# Substitutions in a minibinder against an alphaproteobacterial iron transporter

The target is an iron transporter from Alphaproteobacteria.

Target sequence: MPASRGAESPLSQARKGQRGVIVRVGGETGRSESIDPEELERRLLEMGFVEGAAFEVLHEGLFGRDPIAVRIDDMRVALRRREAAAVTVQFEEA

Starting minibinder sequence: DEELIRKILIKMLLENGGYLELYPAPNSKKPIYLPPPSESKEDLEKFVKSVVKMFKEELEEIFKNQ

Predicted starting complex, target first:
């Protein structure tokens, strides 16, 4: 029994095909080179990265690199992994 | 065609300066959100190349139909 049930993980560790729910945004933001962390968090919340929202990882870059594409409800969002690190999720078990 | 889309998207990201919302096809209410461009030209080009590959059909529709 891996600790994945109930365990919180940064979205930045996501792999293509994983699903789960959003826990929170903030507190784990890496550095922002183009926009400050508060703006990043505000934008993520506006895009639907809110507690309880379901997500699915649709795509990832070669070798698991940037970017990842995530479906949130009806929206599709491309994120660099450093941006995804600001999002805490619970992954579903397969 | 893919190269043209890539160039247009890079321009839009740089001009926008913030998150970019792209609405595919008429009757779609499901935007594609793209983060602000990185300061590194090389990273921006890699990012856009990946995005175009991931959303090729949607991006072609967006830029054909405006």
């Amino acid at each position: 029994m891996p600790a994945s049930r109930g365990a919180e993980s940064p979205l930045s560790q996501a792999r293509k095909g994983q699903r789960g729910v959003i826990v929170r945004v903030g507190g784990e933001t890496g550095r922002s080179e183009s926009i400050d962390p508060e703006e990043l968090e505000r934008r993520l919340l506006e895009m639907g990265f809110v507690e309880g929202a379901a997500f699915e990882v649709l795509h990832e870059g070669l070798f698991g690199r940037d970017p990842i594409a995530v479906r949130i409800d009806d929206m599709r969002v491309a994120l660099r992994r450093r941006e995804a690190a600001a999002v805490t999720v619970q992954f579903e078990e397969a | 065609d893919e190269e043209l889309i890539r160039k247009i998207l890079i321009k839009m990201l740089l001009e926008n300066g913030g998150y970019l919302e792209l609405y595919p096809a008429p009757n779609s209410k499901k935007p594609i959100y793209l983060p602000p461009p990185s300061e590194s030209k090389e990273d921006l080009e890699k990012f856009v190349k990946s995005v175009v590959k991931m959303f090729k059909e949607e991006l072609e529709e967006i830029f054909k139909n405006q």

All structures, and all gains, losses and neutral effects described here, are computed rather than measured.

## 1. Positions 33, 35 and 47

The first variant changes the binder's tyrosine 33 to phenylalanine and proline 35 to threonine in the second strand, and phenylalanine 47 to leucine in the second helix. The starting design has no reliable placement on the target, so the original contacts are unknown. Predicted binding is essentially unchanged, and the placement remains uncertain. The starting design stays the parent sequence.

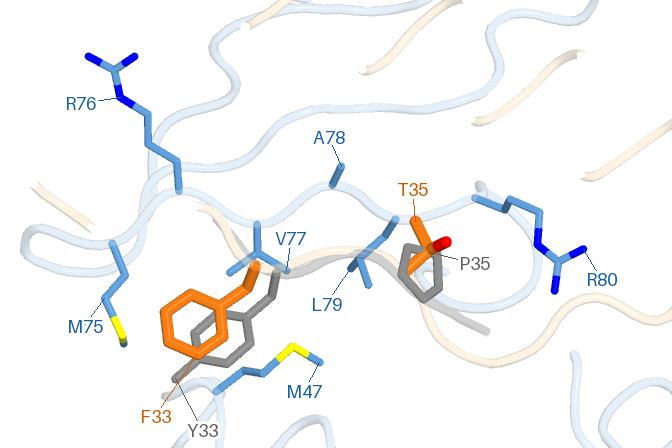
Tyrosine 33 to phenylalanine and proline 35 to threonine, with old side chains gray, new ones orange and target residues, including Met47, Val77 and Ala78, blue. Here and below, any dashes link polar atoms that lie close in one sampled model; a bond that most other predictions lack is treated as absent in the text.

## 2. Positions 19, 39 and 55

Tyrosine 19 to isoleucine in the binder's first strand accompanies glutamate 39 to aspartate in a loop and phenylalanine 55 to glycine in the second helix. The combination is predicted to weaken binding. No contacts can be assigned, although glycine may destabilize the helix.

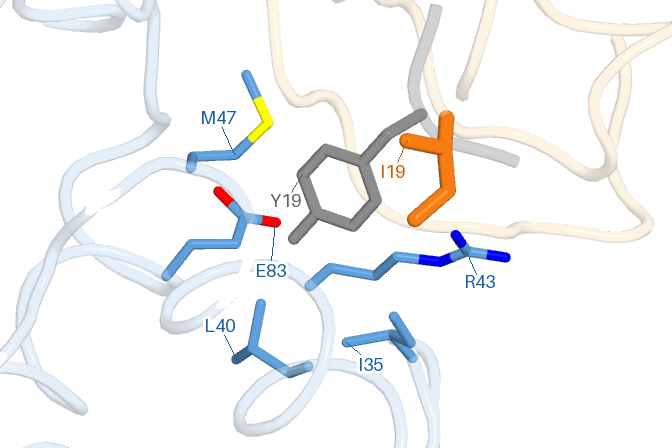
Tyrosine 19 to isoleucine, with target Leu40, Arg43 and Met47.

## 3. Positions 19 and 54

This variant pairs tyrosine 19 to leucine with methionine 54 to leucine, the latter in the binder's second helix. It underperforms in silico. Without a dependable model of the complex, the loss cannot be traced to either side chain.

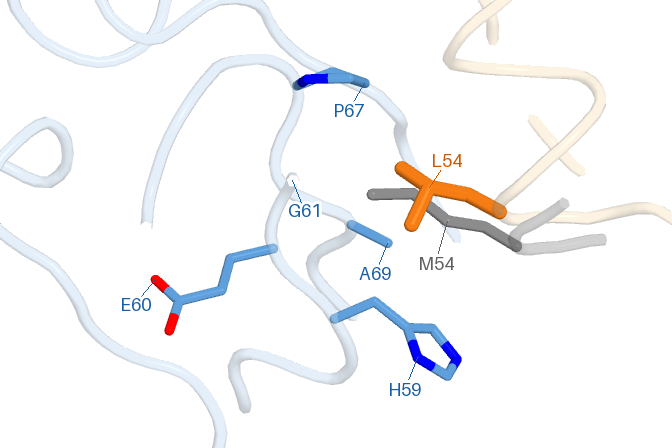
Methionine 54 to leucine, with target His59, Glu60 and Pro67.

## 4. Positions 33 and 55

Two aromatic binder residues are replaced: tyrosine 33 to methionine and phenylalanine 55 to arginine. The variant is predicted to bind worse. Its position is unresolved, but putting a charge at a hydrophobic helix position is one possible cost.

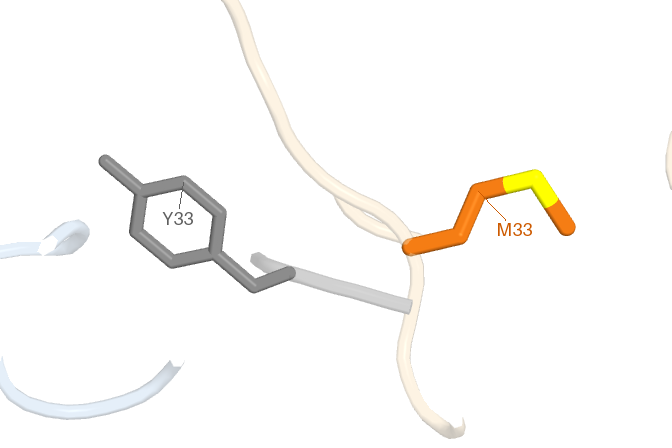
Tyrosine 33 to methionine, with the old binder superposed on the new pose and no target residue near enough to draw.

## 5. Position 54

Methionine 54 to asparagine puts a short, polar side chain into the binder's second helix. The substitution is predicted to weaken binding. Contacts remain undefined, though lost hydrophobic surface or asparagine's low helix propensity could contribute.

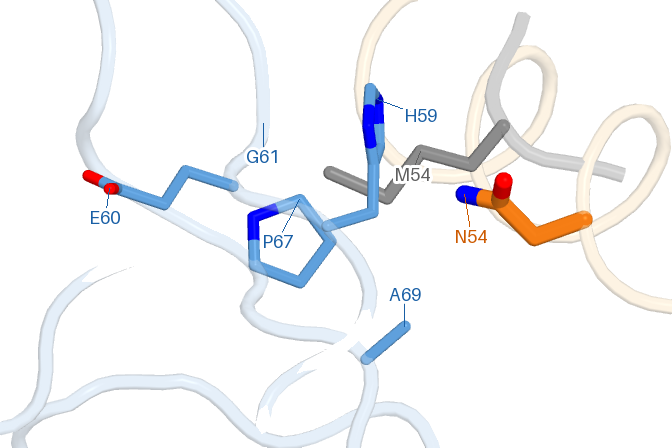
Methionine 54 to asparagine, with target His59, Glu60 and Pro67.

## 6. Position 39

Glutamate 39 to tyrosine exchanges a charge for an aromatic ring in a binder loop. This variant underperforms the parent sequence in silico, and the modelled complex is too uncertain to show why.

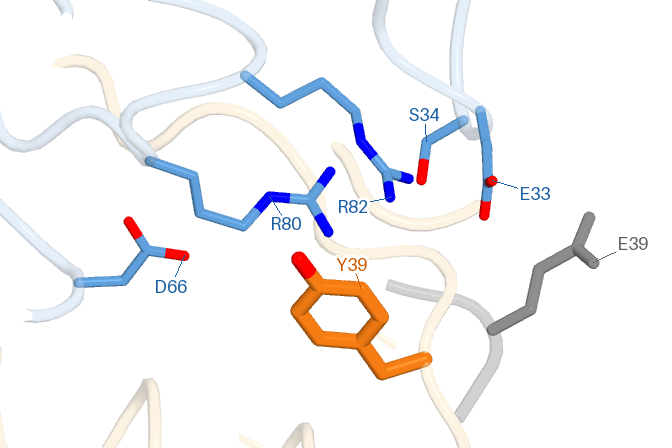
Glutamate 39 to tyrosine, with target Ser34, Arg80 and Arg82.

## 7. Positions 24, 33 and 54

Proline 24 to glutamine, in a binder loop, joins two substitutions that add bulk: tyrosine 33 to tryptophan and methionine 54 to tyrosine. Weaker binding is predicted. No trustworthy interface emerges to separate their effects.

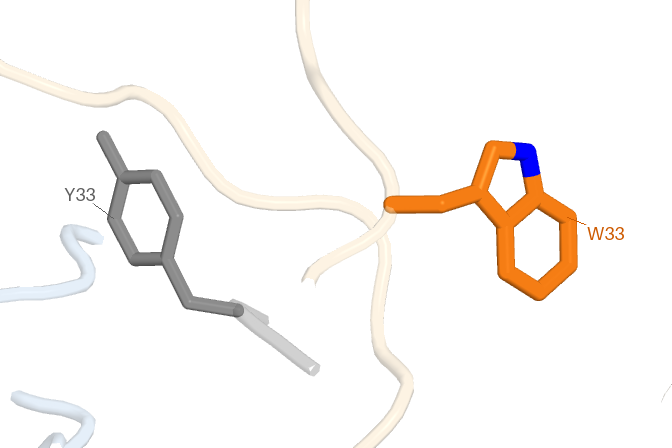
Tyrosine 33 to tryptophan, with the old binder overlaid on the new pose and no target residue within drawing range.

## 8. Positions 47 and 54

Phenylalanine 47 to threonine and methionine 54 to alanine shrink two side chains on the binder's second helix. The variant is predicted to bind worse. Reduced hydrophobic packing is a plausible cause, although there are no reliable contacts to confirm it.

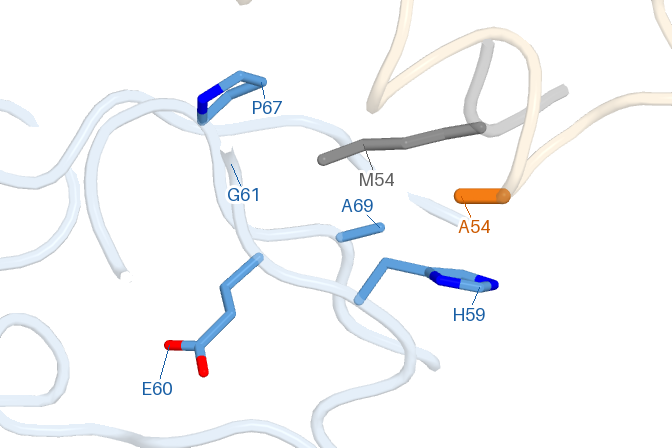
Methionine 54 to alanine, with target His59, Pro67 and Ala69.

## 9. Positions 33 and 50

Tyrosine 33 to isoleucine is combined with serine 50 to phenylalanine in the binder's second helix. The variant performs about as well as the parent sequence in silico. It too lacks a settled orientation, and the starting design is retained.

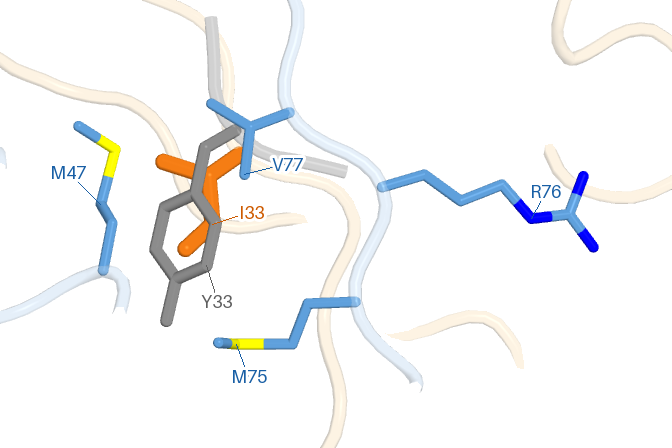
Tyrosine 33 to isoleucine, with target Met47, Met75, Arg76 and Val77.

## 10. Positions 30 and 43

Lysine 30 to arginine in a binder loop and aspartate 43 to glutamate in the second helix both preserve charge. Neither original residue has assignable contacts. Together, the substitutions are predicted to strengthen binding, and both enter the parent sequence.

The binder now adopts a well-defined position. Its Arg30 rests against target Asp74 and forms a backbone hydrogen bond with target Arg76, while its Glu43 has no consistent partner. Arginine may suit the neighbouring acid, and glutamate favors helices more than aspartate does, but neither can be credited separately.

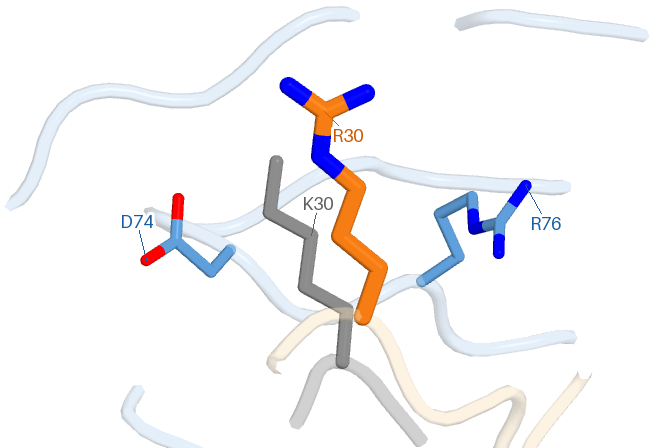
Lysine 30 to arginine, with target Asp74 and Arg76.

## 11. Position 36

Proline 36 to glutamine alters a binder loop residue whose backbone hydrogen-bonds to target Arg80. The modelled interface deteriorates sharply, and the binder loses its defined placement. A flexible, polar residue may fail to hold the loop in shape as it leaves the second strand.

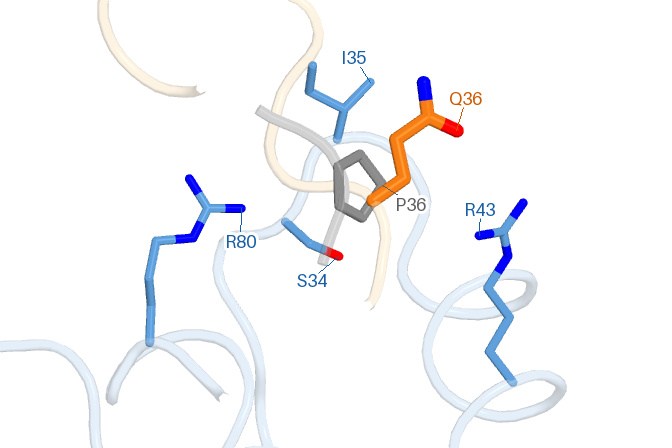
Proline 36 to glutamine, with target Ser34, Ile35, Arg43 and Arg80.

## 12. Positions 24 and 36

The binder's substitutions are proline 24 to glutamate and proline 36 to tyrosine. The first proline only grazes target Arg76, and the second makes the backbone bond to target Arg80. The variant is predicted to bind worse. Its placement becomes unreliable, perhaps because both loops lose rigidity.

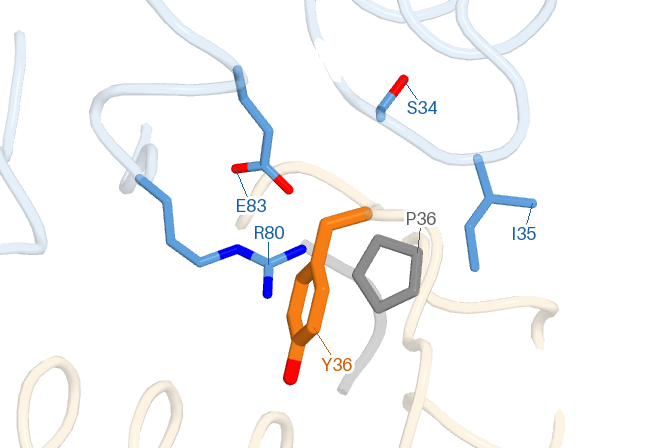
Proline 36 to tyrosine, with target Ser34, Ile35, Arg80 and Glu83.

## 13. Position 33

Tyrosine 33 to valine changes a binder strand residue that lies against target Met47, Met75 and Val77 and pairs, backbone to backbone, with target Arg76 and Ala78. The modelled interface improves, and valine is carried forward.

Valine preserves all these contacts. Elsewhere, binder Ser50 gains a hydrogen bond to the backbone of target Asp66, and binder Phe55 meets target His59, which loses its backbone bond with binder Met54. A compact, β-branched residue probably supports the strand pairing and lets the helix settle. Isoleucine, also β-branched, brought no gain in variant 9, but it is larger and came with another substitution in a different parent sequence.

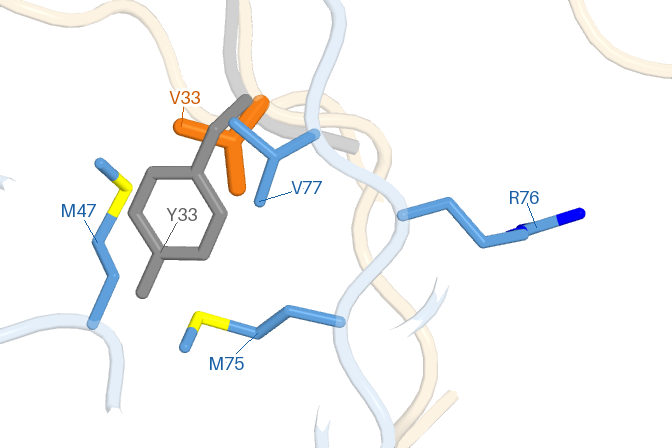
Tyrosine 33 to valine, with target Met47, Met75, Arg76 and Val77.

## 14. Positions 37, 39 and 54

This variant combines proline 37 to methionine, glutamate 39 to aspartate and methionine 54 to phenylalanine. In the binder's loop, Pro37 brushes target Arg80 and Glu39 forms a salt bridge with target Arg82; binder Met54 contacts target His59, Glu60 and Pro67. The set is predicted to weaken binding.

Binder Met37 reaches target Arg80 and Glu83, and binder Phe54 adds target Ile68 and Ala69. However, the shorter Asp39 trades the salt bridge for a hydrogen bond to target Ser34, and binder Pro36 loses its bond to target Arg80. These polar losses may outweigh the added packing.

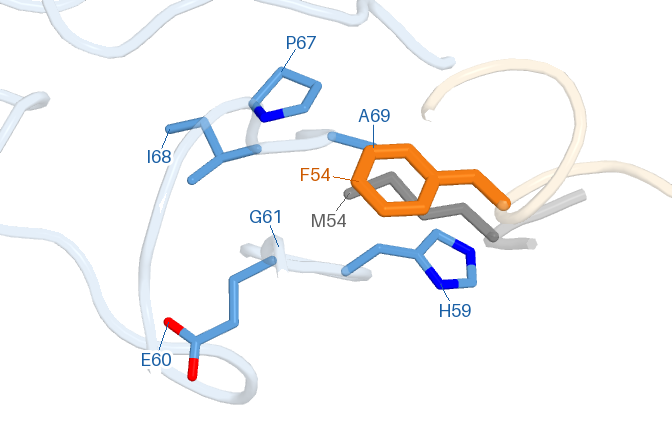
Methionine 54 to phenylalanine, with target His59, Glu60, Pro67, Ile68 and Ala69.

## 15. Positions 35, 36 and 37

Consecutive binder residues change where the second strand ends: proline 35 to leucine, proline 36 to isoleucine and proline 37 to methionine. The first proline touches target Ala78, Arg80 and Glu83, the second hydrogen-bonds to that arginine, and the third skims it. The variant is predicted to bind far better and becomes the parent sequence.

Binder Leu35 pairs its backbone with that of target Ala78 and sits against target Leu40 and Leu44. Binder Ile36 leans on target Arg80, while binder Met37 spans target Ser34, Glu39, Leu40, Arg43 and Glu83, with a backbone hydrogen bond to the last. Binder Glu43 also gains a salt bridge to target Arg80, and binder Gly17 a backbone bond to target Arg43, although the Ser50 bond to target Asp66 disappears. Proline lacks an amide hydrogen, so the replacements probably help by supplying backbone donors as well as larger hydrophobic side chains.

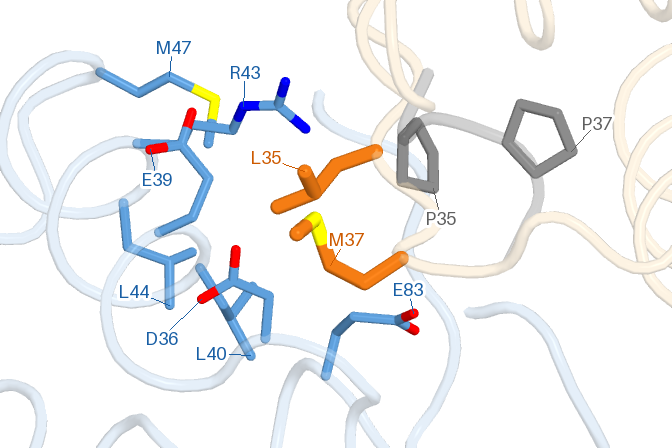
Proline 35 to leucine and proline 37 to methionine, with target Leu40, Arg43, Leu44 and Glu83.

## 16. Positions 34, 50 and 54

Leucine 34 to methionine, in the binder's second strand, accompanies serine 50 to isoleucine and methionine 54 to histidine. The leucine lightly touches target Ala78, the serine meets target Pro67, and the methionine covers target His59, Glu60 and Pro67. The modelled interface deteriorates.

The first two positions keep their partners, but binder His54 retains only target His59. Histidine may follow this surface less well than flexible methionine, though its effect is not isolated.

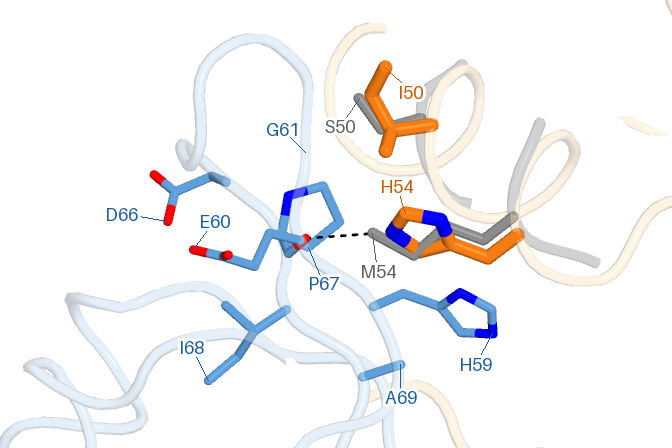
Methionine 54 to histidine and serine 50 to isoleucine, with target His59, Glu60 and Pro67.

## 17. Positions 19 and 30

Tyrosine 19 to leucine is paired with arginine 30 to glutamine. Binder Tyr19 lies against target Arg43 and Met47, while binder Arg30 touches target Arg76 and shares a backbone hydrogen bond with it, bringing like charges together. Predicted binding stays about level, and the parent sequence is kept.

Binder Leu19 loses target Met47. Binder Gln30 keeps the backbone bond and contacts target Asp74. Relief of charge repulsion may offset the lost packing, or both effects may be small.

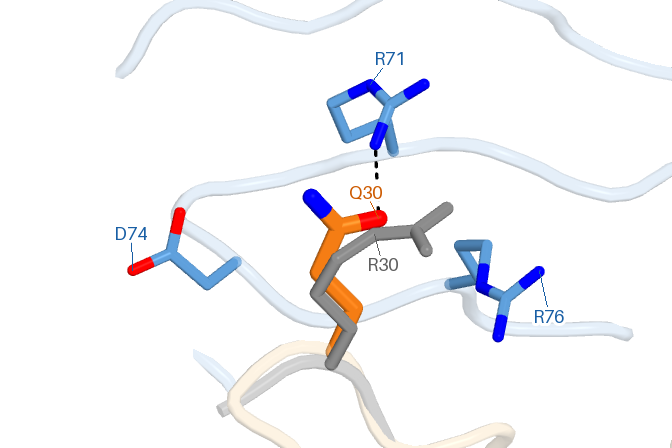
Arginine 30 to glutamine, with target Arg71, Asp74 and Arg76.

## 18. Positions 12 and 30

Arginine 30 to glutamine, beside target Arg76, now accompanies methionine 12 to arginine, at a site in the binder's first helix with no persistent target contact. The effect is roughly neutral in silico, and neither substitution is adopted.

Binder Arg12 finds no steady partner, while binder Gln30 touches target Asp74, keeps the backbone bond and adds a hydrogen bond to target Arg71. Both Gln30 variants suggest that this position can do without a positive charge.

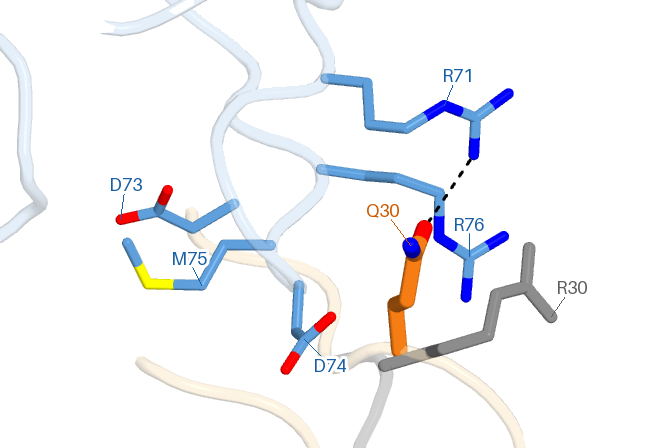
Arginine 30 to glutamine, with target Arg71, Asp73, Asp74 and Arg76.

## 19. Position 35

Leucine 35 to proline restores the binder's original residue at a site that contacts target Leu40 and Leu44 and pairs with target Ala78. The substitution is predicted to weaken binding greatly.

Proline loses all these interactions, instead touching target Met47 and Val77 and making a backbone bond to target Arg43. Binder Met37 also separates from target Ser34 and Leu40. This reversal isolates Leu35 as important in this parent sequence, probably because it provides both an amide hydrogen for strand pairing and a side chain that reaches the target helix.

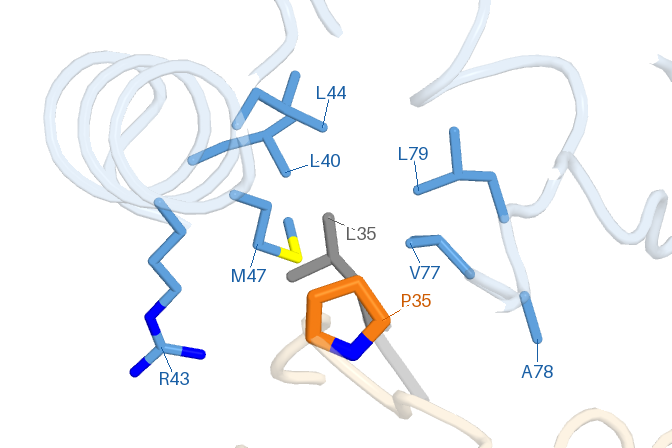
Leucine 35 to proline, with target Leu40, Arg43, Leu44, Met47, Val77 and Ala78.

## The resulting design and the target's preferences

The best design is variant 15, which far outperforms the starting design in silico. It carries lysine 30 to arginine, tyrosine 33 to valine, proline 35 to leucine, proline 36 to isoleucine, proline 37 to methionine and aspartate 43 to glutamate.

Final sequence: DEELIRKILIKMLLENGGYLELYPAPNSKRPIVLLIMSESKEELEKFVKSVVKMFKEELEEIFKNQ

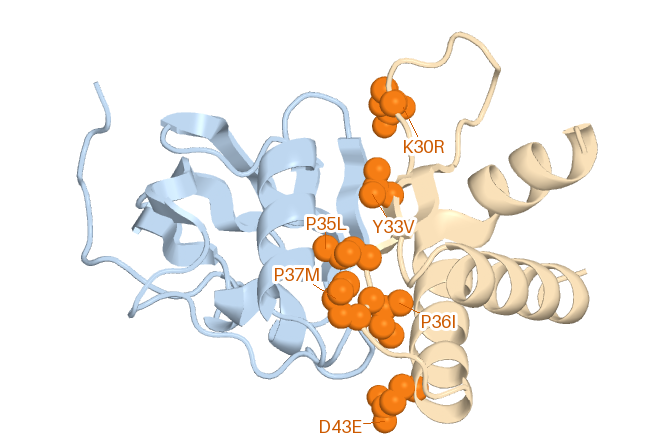
The final complex, with the target pale blue, the binder pale orange and side chains that differ from the start as orange spheres.

The predictions favor a binder whose backbone, at positions 31, 33 and 35, pairs with the target strand at Arg76 and Ala78. They prefer compact valine at binder position 33, against target Met75 and Val77, and leucine at 35, against target Leu40 and Leu44. Hydrophobic isoleucine and methionine fit at 36 and 37, although their separate contributions are untested. Position 30 appears to accept arginine or glutamine, both of which keep the backbone bond.

The binder's second helix supplies much of the remaining modelled interface. Its hydrophobic Phe47, Met54 and Phe55 cover the target surface around His59, Pro67, Ala69 and Leu79, while its acidic Glu43 and Glu58 pair with target Arg80 and Arg76, respectively.

The predictions most clearly disfavor proline at binder position 35 and glutamine at 36. They also favor retaining the binder's Met54 and Phe55, since every variant that replaces either underperforms, though most of those variants carry other substitutions too.